Designing a minibinder against a Clostridium helix-turn-helix protein

The target is a helix-turn-helix domain-containing protein from Clostridium, and the sequence used here may be just one domain of it.

Target sequence: MFRGECLSYLRKQNNMTQEDLAKKLDLKRATISNMEVDRISPPLKTLEMLAKTFNVSIYYFLDTEDKDKKNKFPFIIPKKFHDKDDCMEYLSNREGLKNLYLEKLTDEELIDFANEIQNYIEILSYKYKKD

Its site is formed mainly by a helical stretch from E109 to K127 and by loops around F73 and Y101, mixing aromatic, aliphatic and charged side chains. The binder is a 74-residue miniprotein with two helices.

Starting design: NEEEEEEEEEEEEEERREIIRRLRRILKTFKRIAYILEERARRASGSERRKLRRGVNFVQNLIQEVEDFIRELQ

Backbone model:
């Protein structure tokens, strides 16, 4: 799920106005503004251009690691994983899971692990809401 | 309203029990993964064994966290 907050943060850190970014990507300023407030989600091509422009993984825009480190887990409920490569990309992009050596798991084992990690995160998010 | 408060308490307790059931299912999967990694670590040597042992240690820490959480809820 795209998070416009991450885009706004990166743009400001690079001293760019919305118009500056729009010109660089050959887009309208209004399109940048709408993405930053989550009114629209960029198509994959635009997401790839944003990632290249700021030299980050496209998963930076789908994760809160840089801006919301004070928040222990995101409230966004992730989709169920069905693909080993998606699982590895997800796990490698989360703090605390990066250097984990999982290459010896089968595809099924890795998918099960990633899905149960997501289930655990969902439960933790519920706990912190109650508290 | 005592009846409304009692009903809310029952709903909260059932929700807590459902959370515990979900945590136990997650725990079962984590324990299975830790067992698999440990088995493969025993067969491996050198840097491969060390990498697999690191994975085992990480999953064991997750297991401990889940077990602690279950204890908090009980």
């Amino acid at each position: 799920m795209f998070r416009g907050e991450c885009l706004s943060y990166l743009r400001k850190q690079n001293n760019m106005t919305q118009e500056d970014l729009a010109k660089k990507l050959d887009l309208k300023r209004a399109t940048i503004s709408n993405m930053e407030v989550d009114r629209i989600s960029p198509p994959l091509k635009t997401l790839e251009m944003l990632a290249k422009t700021f030299n980050v993984s496209i998963y930076y825009f789908l994760d809160t690691e840089d801006k919301d480190k004070k928040n222990k887990f995101p409230f966004i409920i992730p989709k169920k994983f069905h693909d080993k490569d998606d699982c590895m990309e997800y796990l490698s992009n989360r703090e605390g899971l990066k250097n984990l050596y999982l290459e010896k798991l089968t595809d099924e084992e890795l998918i099960d692990f990633a899905n149960e990690i997501q289930n655990y995160i969902e439960i933790l998010s519920y706990k912190y809401k109650k508290d | 309203n005592e009846e409304e408060e009692e009903e809310e308490e029952e709903e909260e307790e059932e929700e807590r029990r459902e959370i515990i059931r979900r945590l136990r299912r997650i725990l079962k999967t984590f324990k299975r993964i830790a067992y698999i990694l440990e088995e493969r670590a025993r067969r491996a040597s050198g840097s491969e064994r060390r990498k697999l042992r690191r994975g085992v240690n990480f999953v064991q820490n997750l297991i401990q966290e889940v077990e602690d959480f279950i204890r908090e809820l009980q």

All structures and binding effects described here come from computation, and none is an experimental measurement. Each trial applies one or more mutations to the parent, meaning the best design so far, and is judged against it. Mutations are always in the binder.

1. What do R22->H in helix 1 and F58->V in helix 2 do? Together they are predicted to improve binding. The starting design cannot be placed reliably on the target, but this variant can. H22 rests against target F73, I76 and I77 and hydrogen bonds to the backbone of P74 and F75, while V58 only grazes target G96, L97 and L100. A ring that also hydrogen bonds plausibly suits the F73 loop, but neither mutation is tested alone. Both are carried forward.

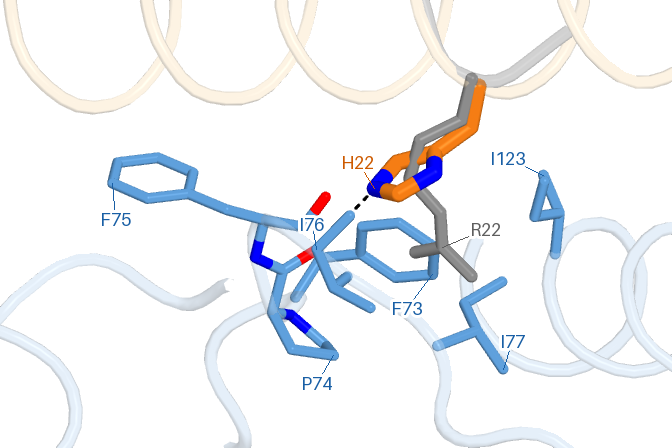
R22->H near target F73, P74, F75, I76 and I77, with the old binder laid onto the new pose, the old side chain gray, the new one orange and target residues blue. These views use one predicted model apiece and draw its polar contacts as dashes; the discussion ignores those that don't recur across predictions.

2. How does the design fare with T29->N in helix 1 and E48->F in helix 2? It is strongly disfavored by the calculation. In the parent, T29 lies against target D112 and E116 and hydrogen bonds to E116, while binder E48 touches target Y101 and forms a salt bridge with K104. The variant has no dependable placement, and either mutation could be responsible. The parent stays.

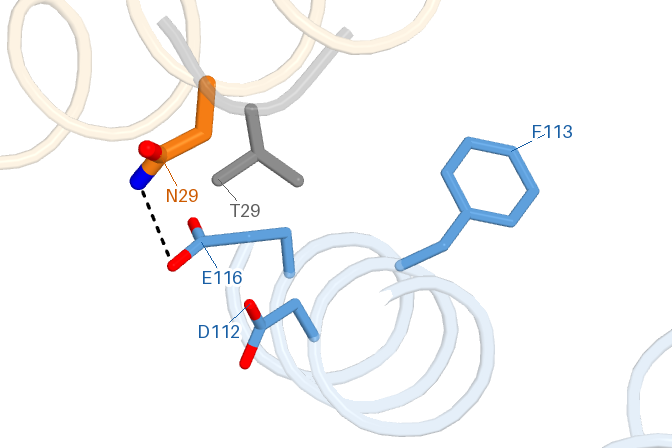
T29->N beside target D112, F113 and E116.

3. What follows from L52->Y and G55->S, both in helix 2? The variant comes out far ahead in the prediction. L52 touched target Y101 and K104; Y52 keeps Y101 and hydrogen bonds to the backbone of E103. G55 hardly reached target L100, whereas S55 sits against it and hydrogen bonds to the backbone of Y101. Elsewhere, binder I36 gains target L105, while binder H22 loses I76 and binder E48 loses its salt bridge. The new hydroxyls may help anchor the target loop, though their shares cannot be separated. Both mutations join the parent.

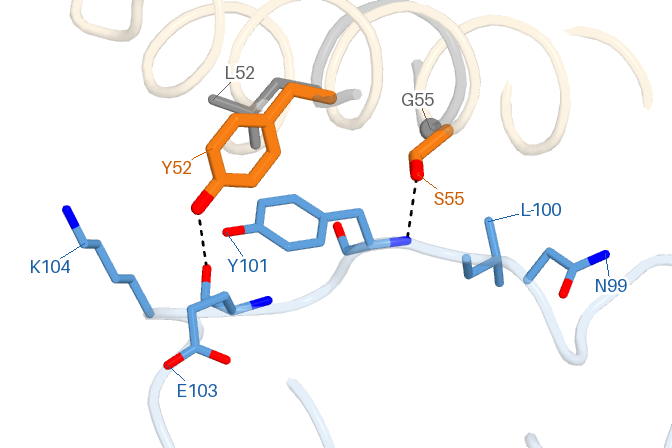
L52->Y and G55->S with target N99, L100, Y101, E103 and K104.

4. What happens with R21->Q in helix 1 and V58->L in helix 2? The design is less likely to bind, by the model. Q21 gives up the faint contact of R21 with target F75. The larger L58 reaches target N99 as well as L100, but its binder neighbor V59 loses target F113. Extra bulk may disturb the local fit, although the pairing leaves this uncertain. Neither is kept.

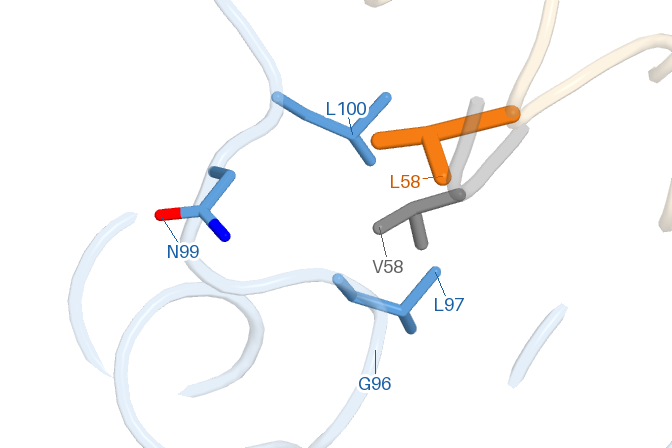
V58->L near target G96, L97, N99 and L100.

5. What does the charge reversal E15->R in helix 1 do? It is predicted to impair binding. E15 lies against target Y126 and hydrogen bonds to it, while R15 only brushes it. Binder E72 gains a salt bridge with target K127, and binder E65 loses target Y120. A carboxylate seems the better partner for this tyrosine's hydroxyl, and E15 stays.

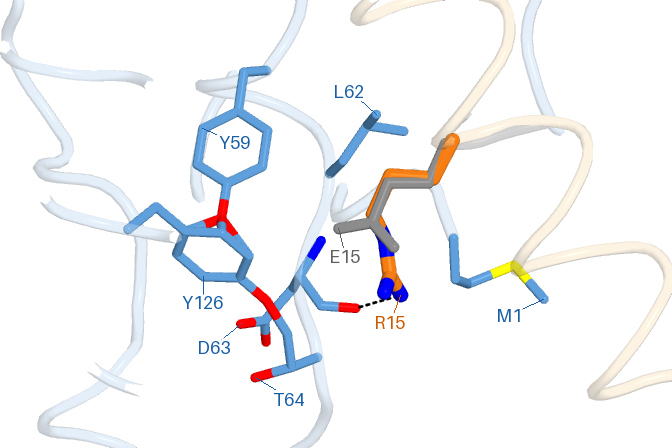
E15->R with target Y59, L62, D63 and Y126, the old binder laid onto the new pose.

6. How does I33->T in helix 1 compare with the parent? It is favored by the calculation. I33 touched target E109 and F113, and T33 touches only F113; binder E65 also loses target Y120. These losses do not explain the gain, though a smaller, more polar side chain may sit more comfortably near the acidic E109. T33 is carried forward.

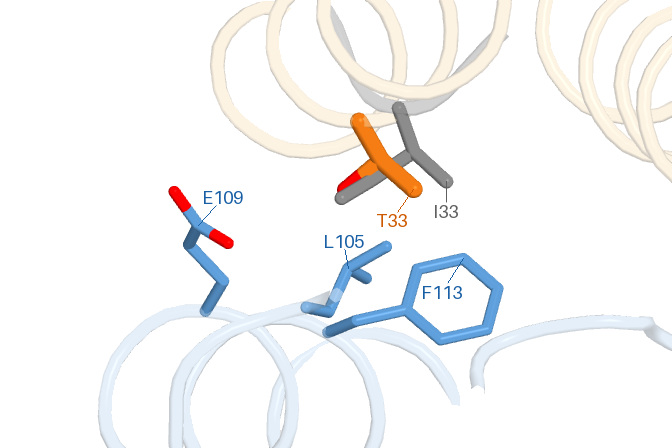
I33->T beside target L105, E109 and F113.

7. What comes of I19->T with E39->R, both in helix 1? The pair comes out behind in the prediction. I19 spans target F73 and Y126, but T19 holds only F73. Binder position 39 has no lasting contact in either form. Binder H22 loses target I77, while binder E72 forms a salt bridge with target K127. Reduced aromatic contact is a possible cause, and the parent is retained.

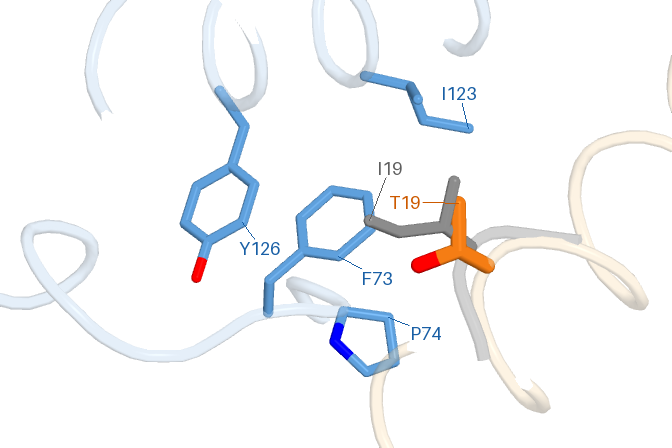
I19->T near target F73, P74, I123 and Y126.

8. And if I19->T is paired with L37->M, also in helix 1? This design is less likely to bind, by the model. T19 trades target F73 and Y126 for F75. L37 rested on target L102, whereas M37 merely skims Y101, L102 and L105. Binder H22 and I36 lose target I77 and L105 respectively, and a new salt bridge from binder R40 to target E109 apparently does not compensate. Both mutations are dropped.

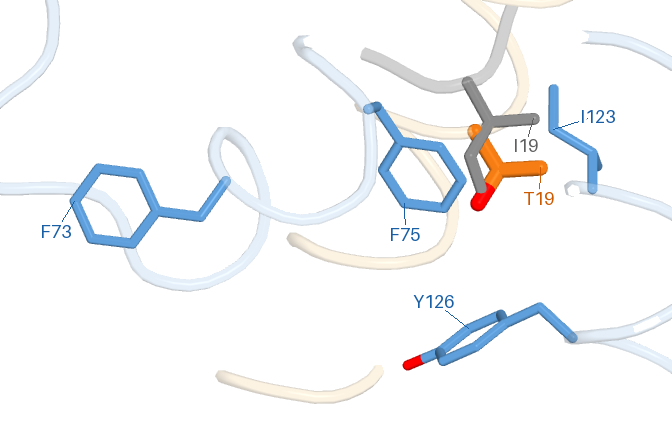
I19->T with target F73, F75, I123 and Y126.

9. What is the effect of E11->D in helix 1 and E48->Q in helix 2? Predicted binding is about unchanged. The shorter D11 loses contact with target K72, while Q48 keeps both the contact and the hydrogen bond that E48 makes with target Y101. This suggests that neither the K72 contact nor the charge at binder position 48 is essential. The parent stays.

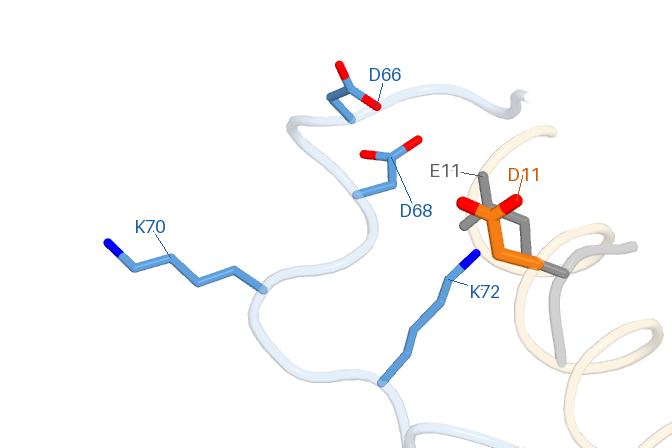
E11->D near target D66, D68, K70 and K72.

10. What happens when helix 1 takes I36->A and R40->A? The variant comes out roughly level in the prediction. A36 only grazes target L105 and E109, which I36 sat against. A40 still touches target K104 but lacks the arginine's hydrogen bond to its backbone. Binder L37 and L62 gain target L105 and F113 respectively, which may offset the losses. Neither alanine is adopted.

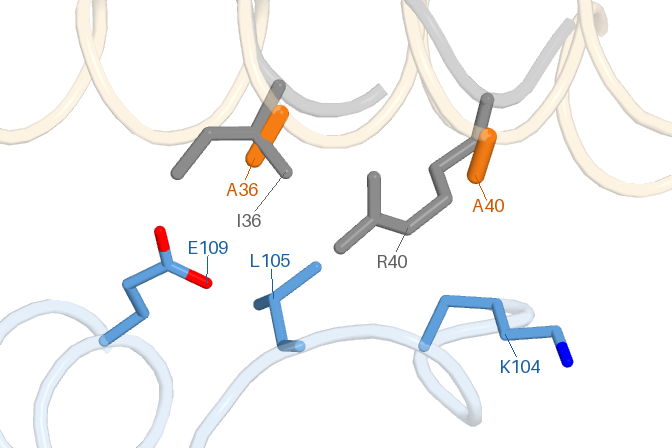
I36->A and R40->A beside target K104, L105 and E109.

11. How do L23->E and R25->A in helix 1 fare? They are predicted to impair binding severely. In the parent, L23 nestles against target Y120 and I123, and binder R25 touches target N55 and forms a salt bridge with E116. The variant cannot be placed with confidence. Putting a charge in a hydrophobic patch and removing an ion pair could each be costly, and both mutations are discarded.

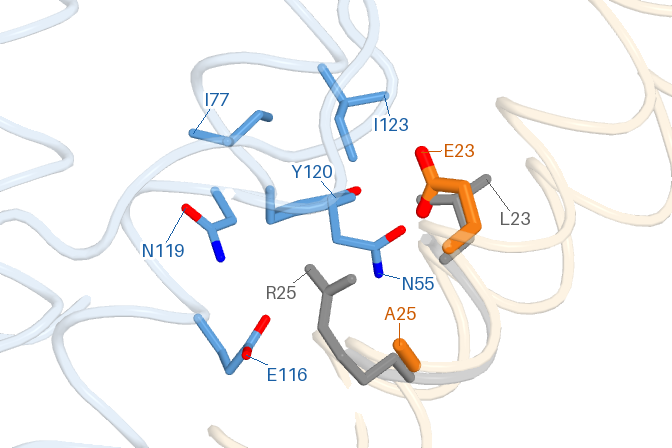
L23->E and R25->A with target N55, E116, Y120 and I123.

12. What does I19->T do alone? It is disfavored by the calculation. T19 loses the contacts of I19 with target F73 and Y126 and makes only a glancing one with I123. This time the cost belongs to position 19, where threonine is probably too short and polar to span the aromatic rings. I19 stays.

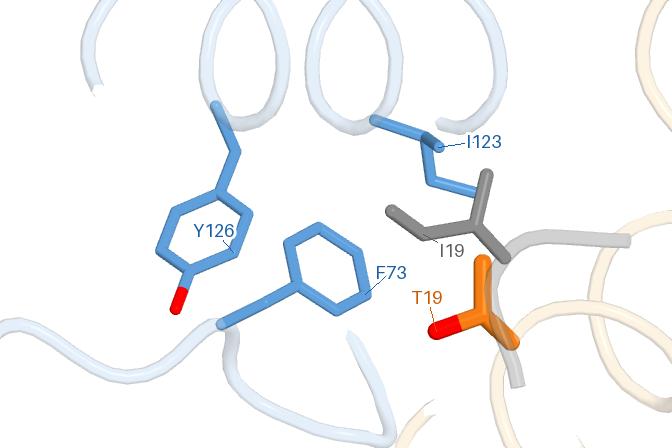
I19->T beside target F73, I123 and Y126.

13. What about L23->E in helix 1 with Y52->F in helix 2? The design falls far behind in the prediction. E23 keeps target I123 but loses Y120, while F52, lacking the hydroxyl, keeps target Y101 and adds K104. Binder H22 loses target I77, and binder E72 gains a salt bridge with target K127. Both variants containing E23 fare very poorly, which casts suspicion on that charge without isolating it. The parent is unchanged.

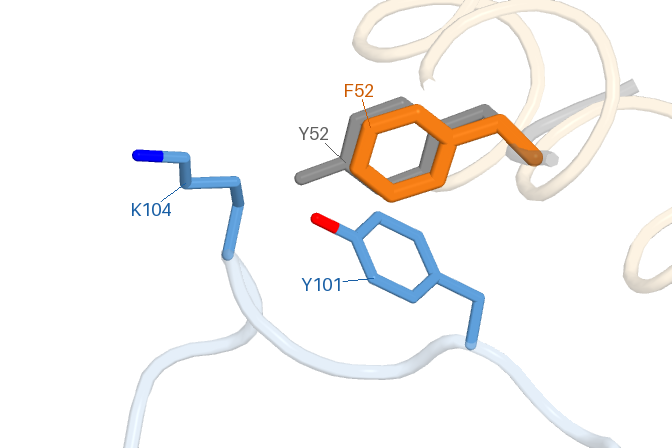
Y52->F next to target Y101 and K104.

14. What results from Y52->R and L62->P in helix 2? The variant is much less likely to bind, by the model. In the parent, Y52 leans on target Y101, and L62 lightly touches target L97, F113 and I117. No reliable complex emerges after the change. Proline may disrupt helix 2, and losing the ring at position 52 may add to the cost. Neither is kept.

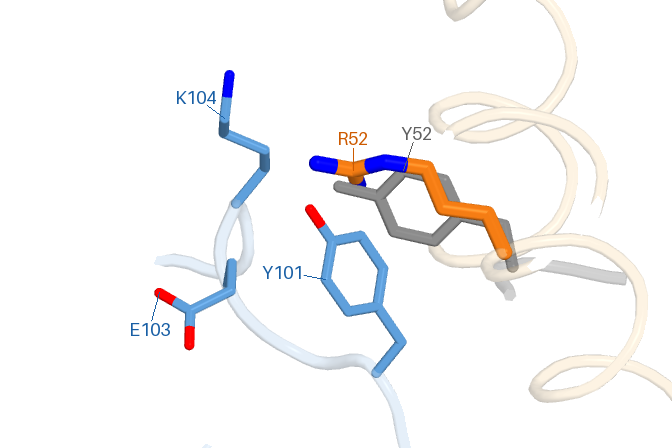
Y52->R near target Y101, E103 and K104, with the variant laid onto the earlier design's pose.

15. How does L23->M in helix 1 compare? The calculation has no clear preference. M23 meets target Y120 and I123 just as L23 does, suggesting that this patch accepts another hydrophobic side chain of similar size. The parent keeps L23.

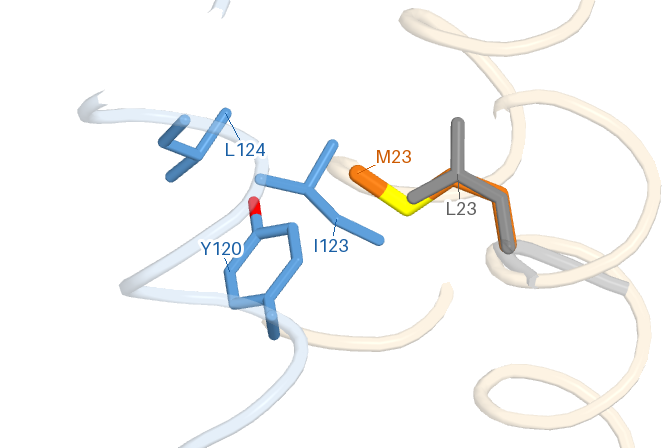
L23->M beside target Y120, I123 and L124.

16. What do R25->H in helix 1 and S55->F in helix 2 bring? They are predicted to impair binding. H25 loses target N55 and the salt bridge with E116. F55 spreads across target L100, Y101, L102, L105 and F113 but lacks the serine's hydrogen bond to the Y101 backbone. Nearby contacts shift: binder L37 moves from target L102 to L105, binder R40 and L62 gain target E109 and F113, and binder I36 and E48 no longer rest on target L105 and Y101. The added hydrophobic contact may not repay the lost polar bonds. The parent stands.

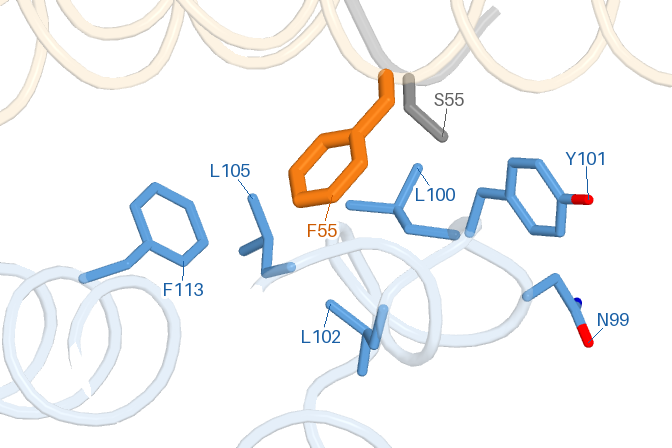
S55->F among target L100, Y101, L102, L105 and F113.

17. Where do I19->R in helix 1 and Y52->A in helix 2 leave the design? It is heavily disfavored by the calculation. R19 keeps target Y126 but loses F73, and A52 still touches target Y101, though without a ring. Binder R25 loses its salt bridge to target E116, and binder E48 its hydrogen bond to Y101. Binder L37 leaves target L102 and joins binder T33 on target L105, while binder R40 pairs with target E109. Both helices may be less well seated, and neither mutation is retained.

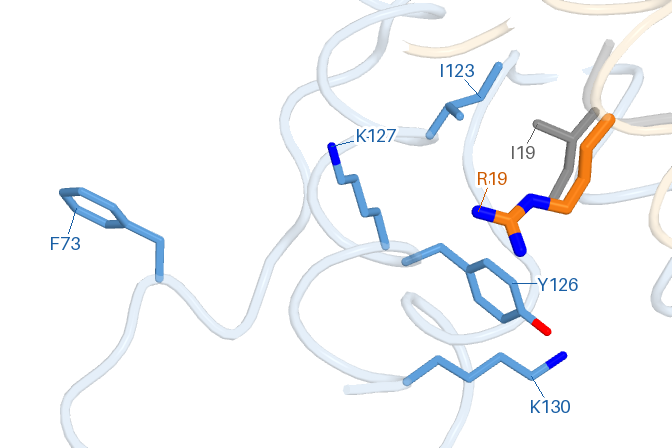
I19->R near target F73, I123, Y126 and K127.

18. What is the outcome of Y52->M and V59->W in helix 2? Binding becomes far less likely, by the model. The parent's Y52 and V59 rest on target Y101 and F113 respectively, whereas the variant has no trustworthy position on the target. Tryptophan may be too large for the space beside F113, but its effect cannot be separated from that of M52. Both are set aside.

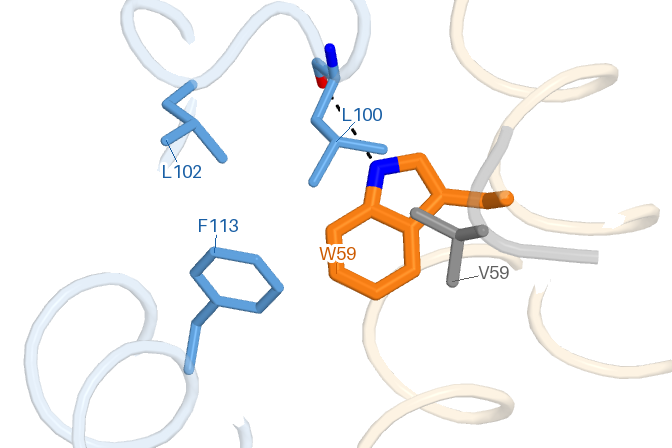
V59->W with target L100, L102 and F113.

19. What does S55->P in helix 2 do? It comes out far behind in the prediction. P55 touches target Y101 but loses L100 and the hydrogen bond to the Y101 backbone. Binder H22, I36 and L37 lose target I77, L105 and L102 respectively, while binder L37, R40 and L62 gain target L105, E109 and F113. Proline cannot donate a hydrogen bond and tends to distort helices, and either property could account for the result. S55 stays.

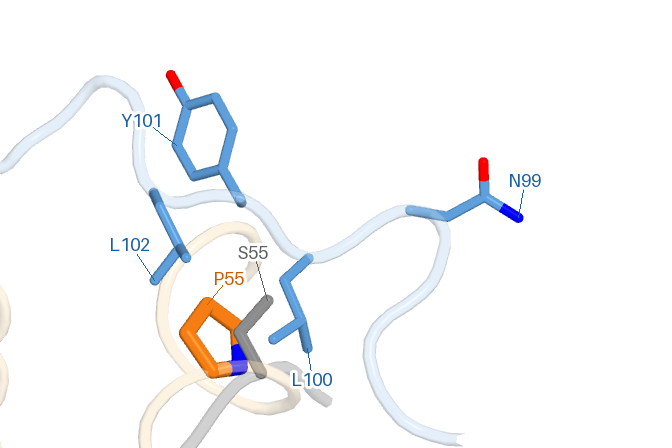
S55->P beside target N99, L100, Y101 and L102.

The best design overall is the one from trial 6, carrying R22->H, I33->T, L52->Y, G55->S and F58->V. It comes out far ahead of the starting design in the prediction, and its interface is modelled with confidence.

Final design: NEEEEEEEEEEEEEERREIIRHLRRILKTFKRTAYILEERARRASGSERRKYRRSVNVVQNLIQEVEDFIRELQ

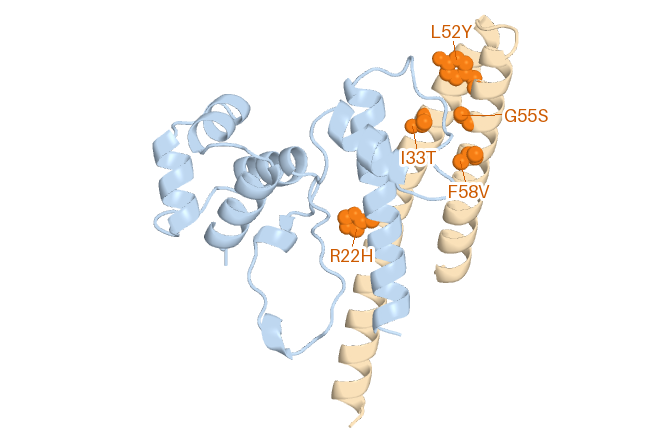
The whole final complex, with the target pale blue, the binder pale orange and side chains that differ from the start as orange spheres.

Along helix 1, the predictions favor hydrophobic side chains of moderate size against the target's aromatic residues: isoleucine at binder position 19 for F73 and Y126, and leucine or methionine at 23 for Y120 and I123. Polar partners surround them, with binder E15 at target Y126, binder H22 at the target's F75 backbone, and binder R25 and T29 at target E116. Threonine is preferred to isoleucine at 33. Binder I26, F30, R32, V66 and F69 also line the modelled interface but are untested.

Along helix 2, the predictions favor tyrosine at 52 against target Y101, a small hydrogen bond donor at 55 for that residue's backbone, and compact valines at 58 and 59 by target L100 and F113. The evidence for binder positions 22, 25, 29, 52, 58 and 59 comes only from paired mutations, as does the apparent tolerance at 11, 36, 40 and 48. The calculations disfavor designs with proline in helix 2, a negative charge at 23, threonine or arginine at 19, arginine at 15, or large aromatic side chains at 55 and 59.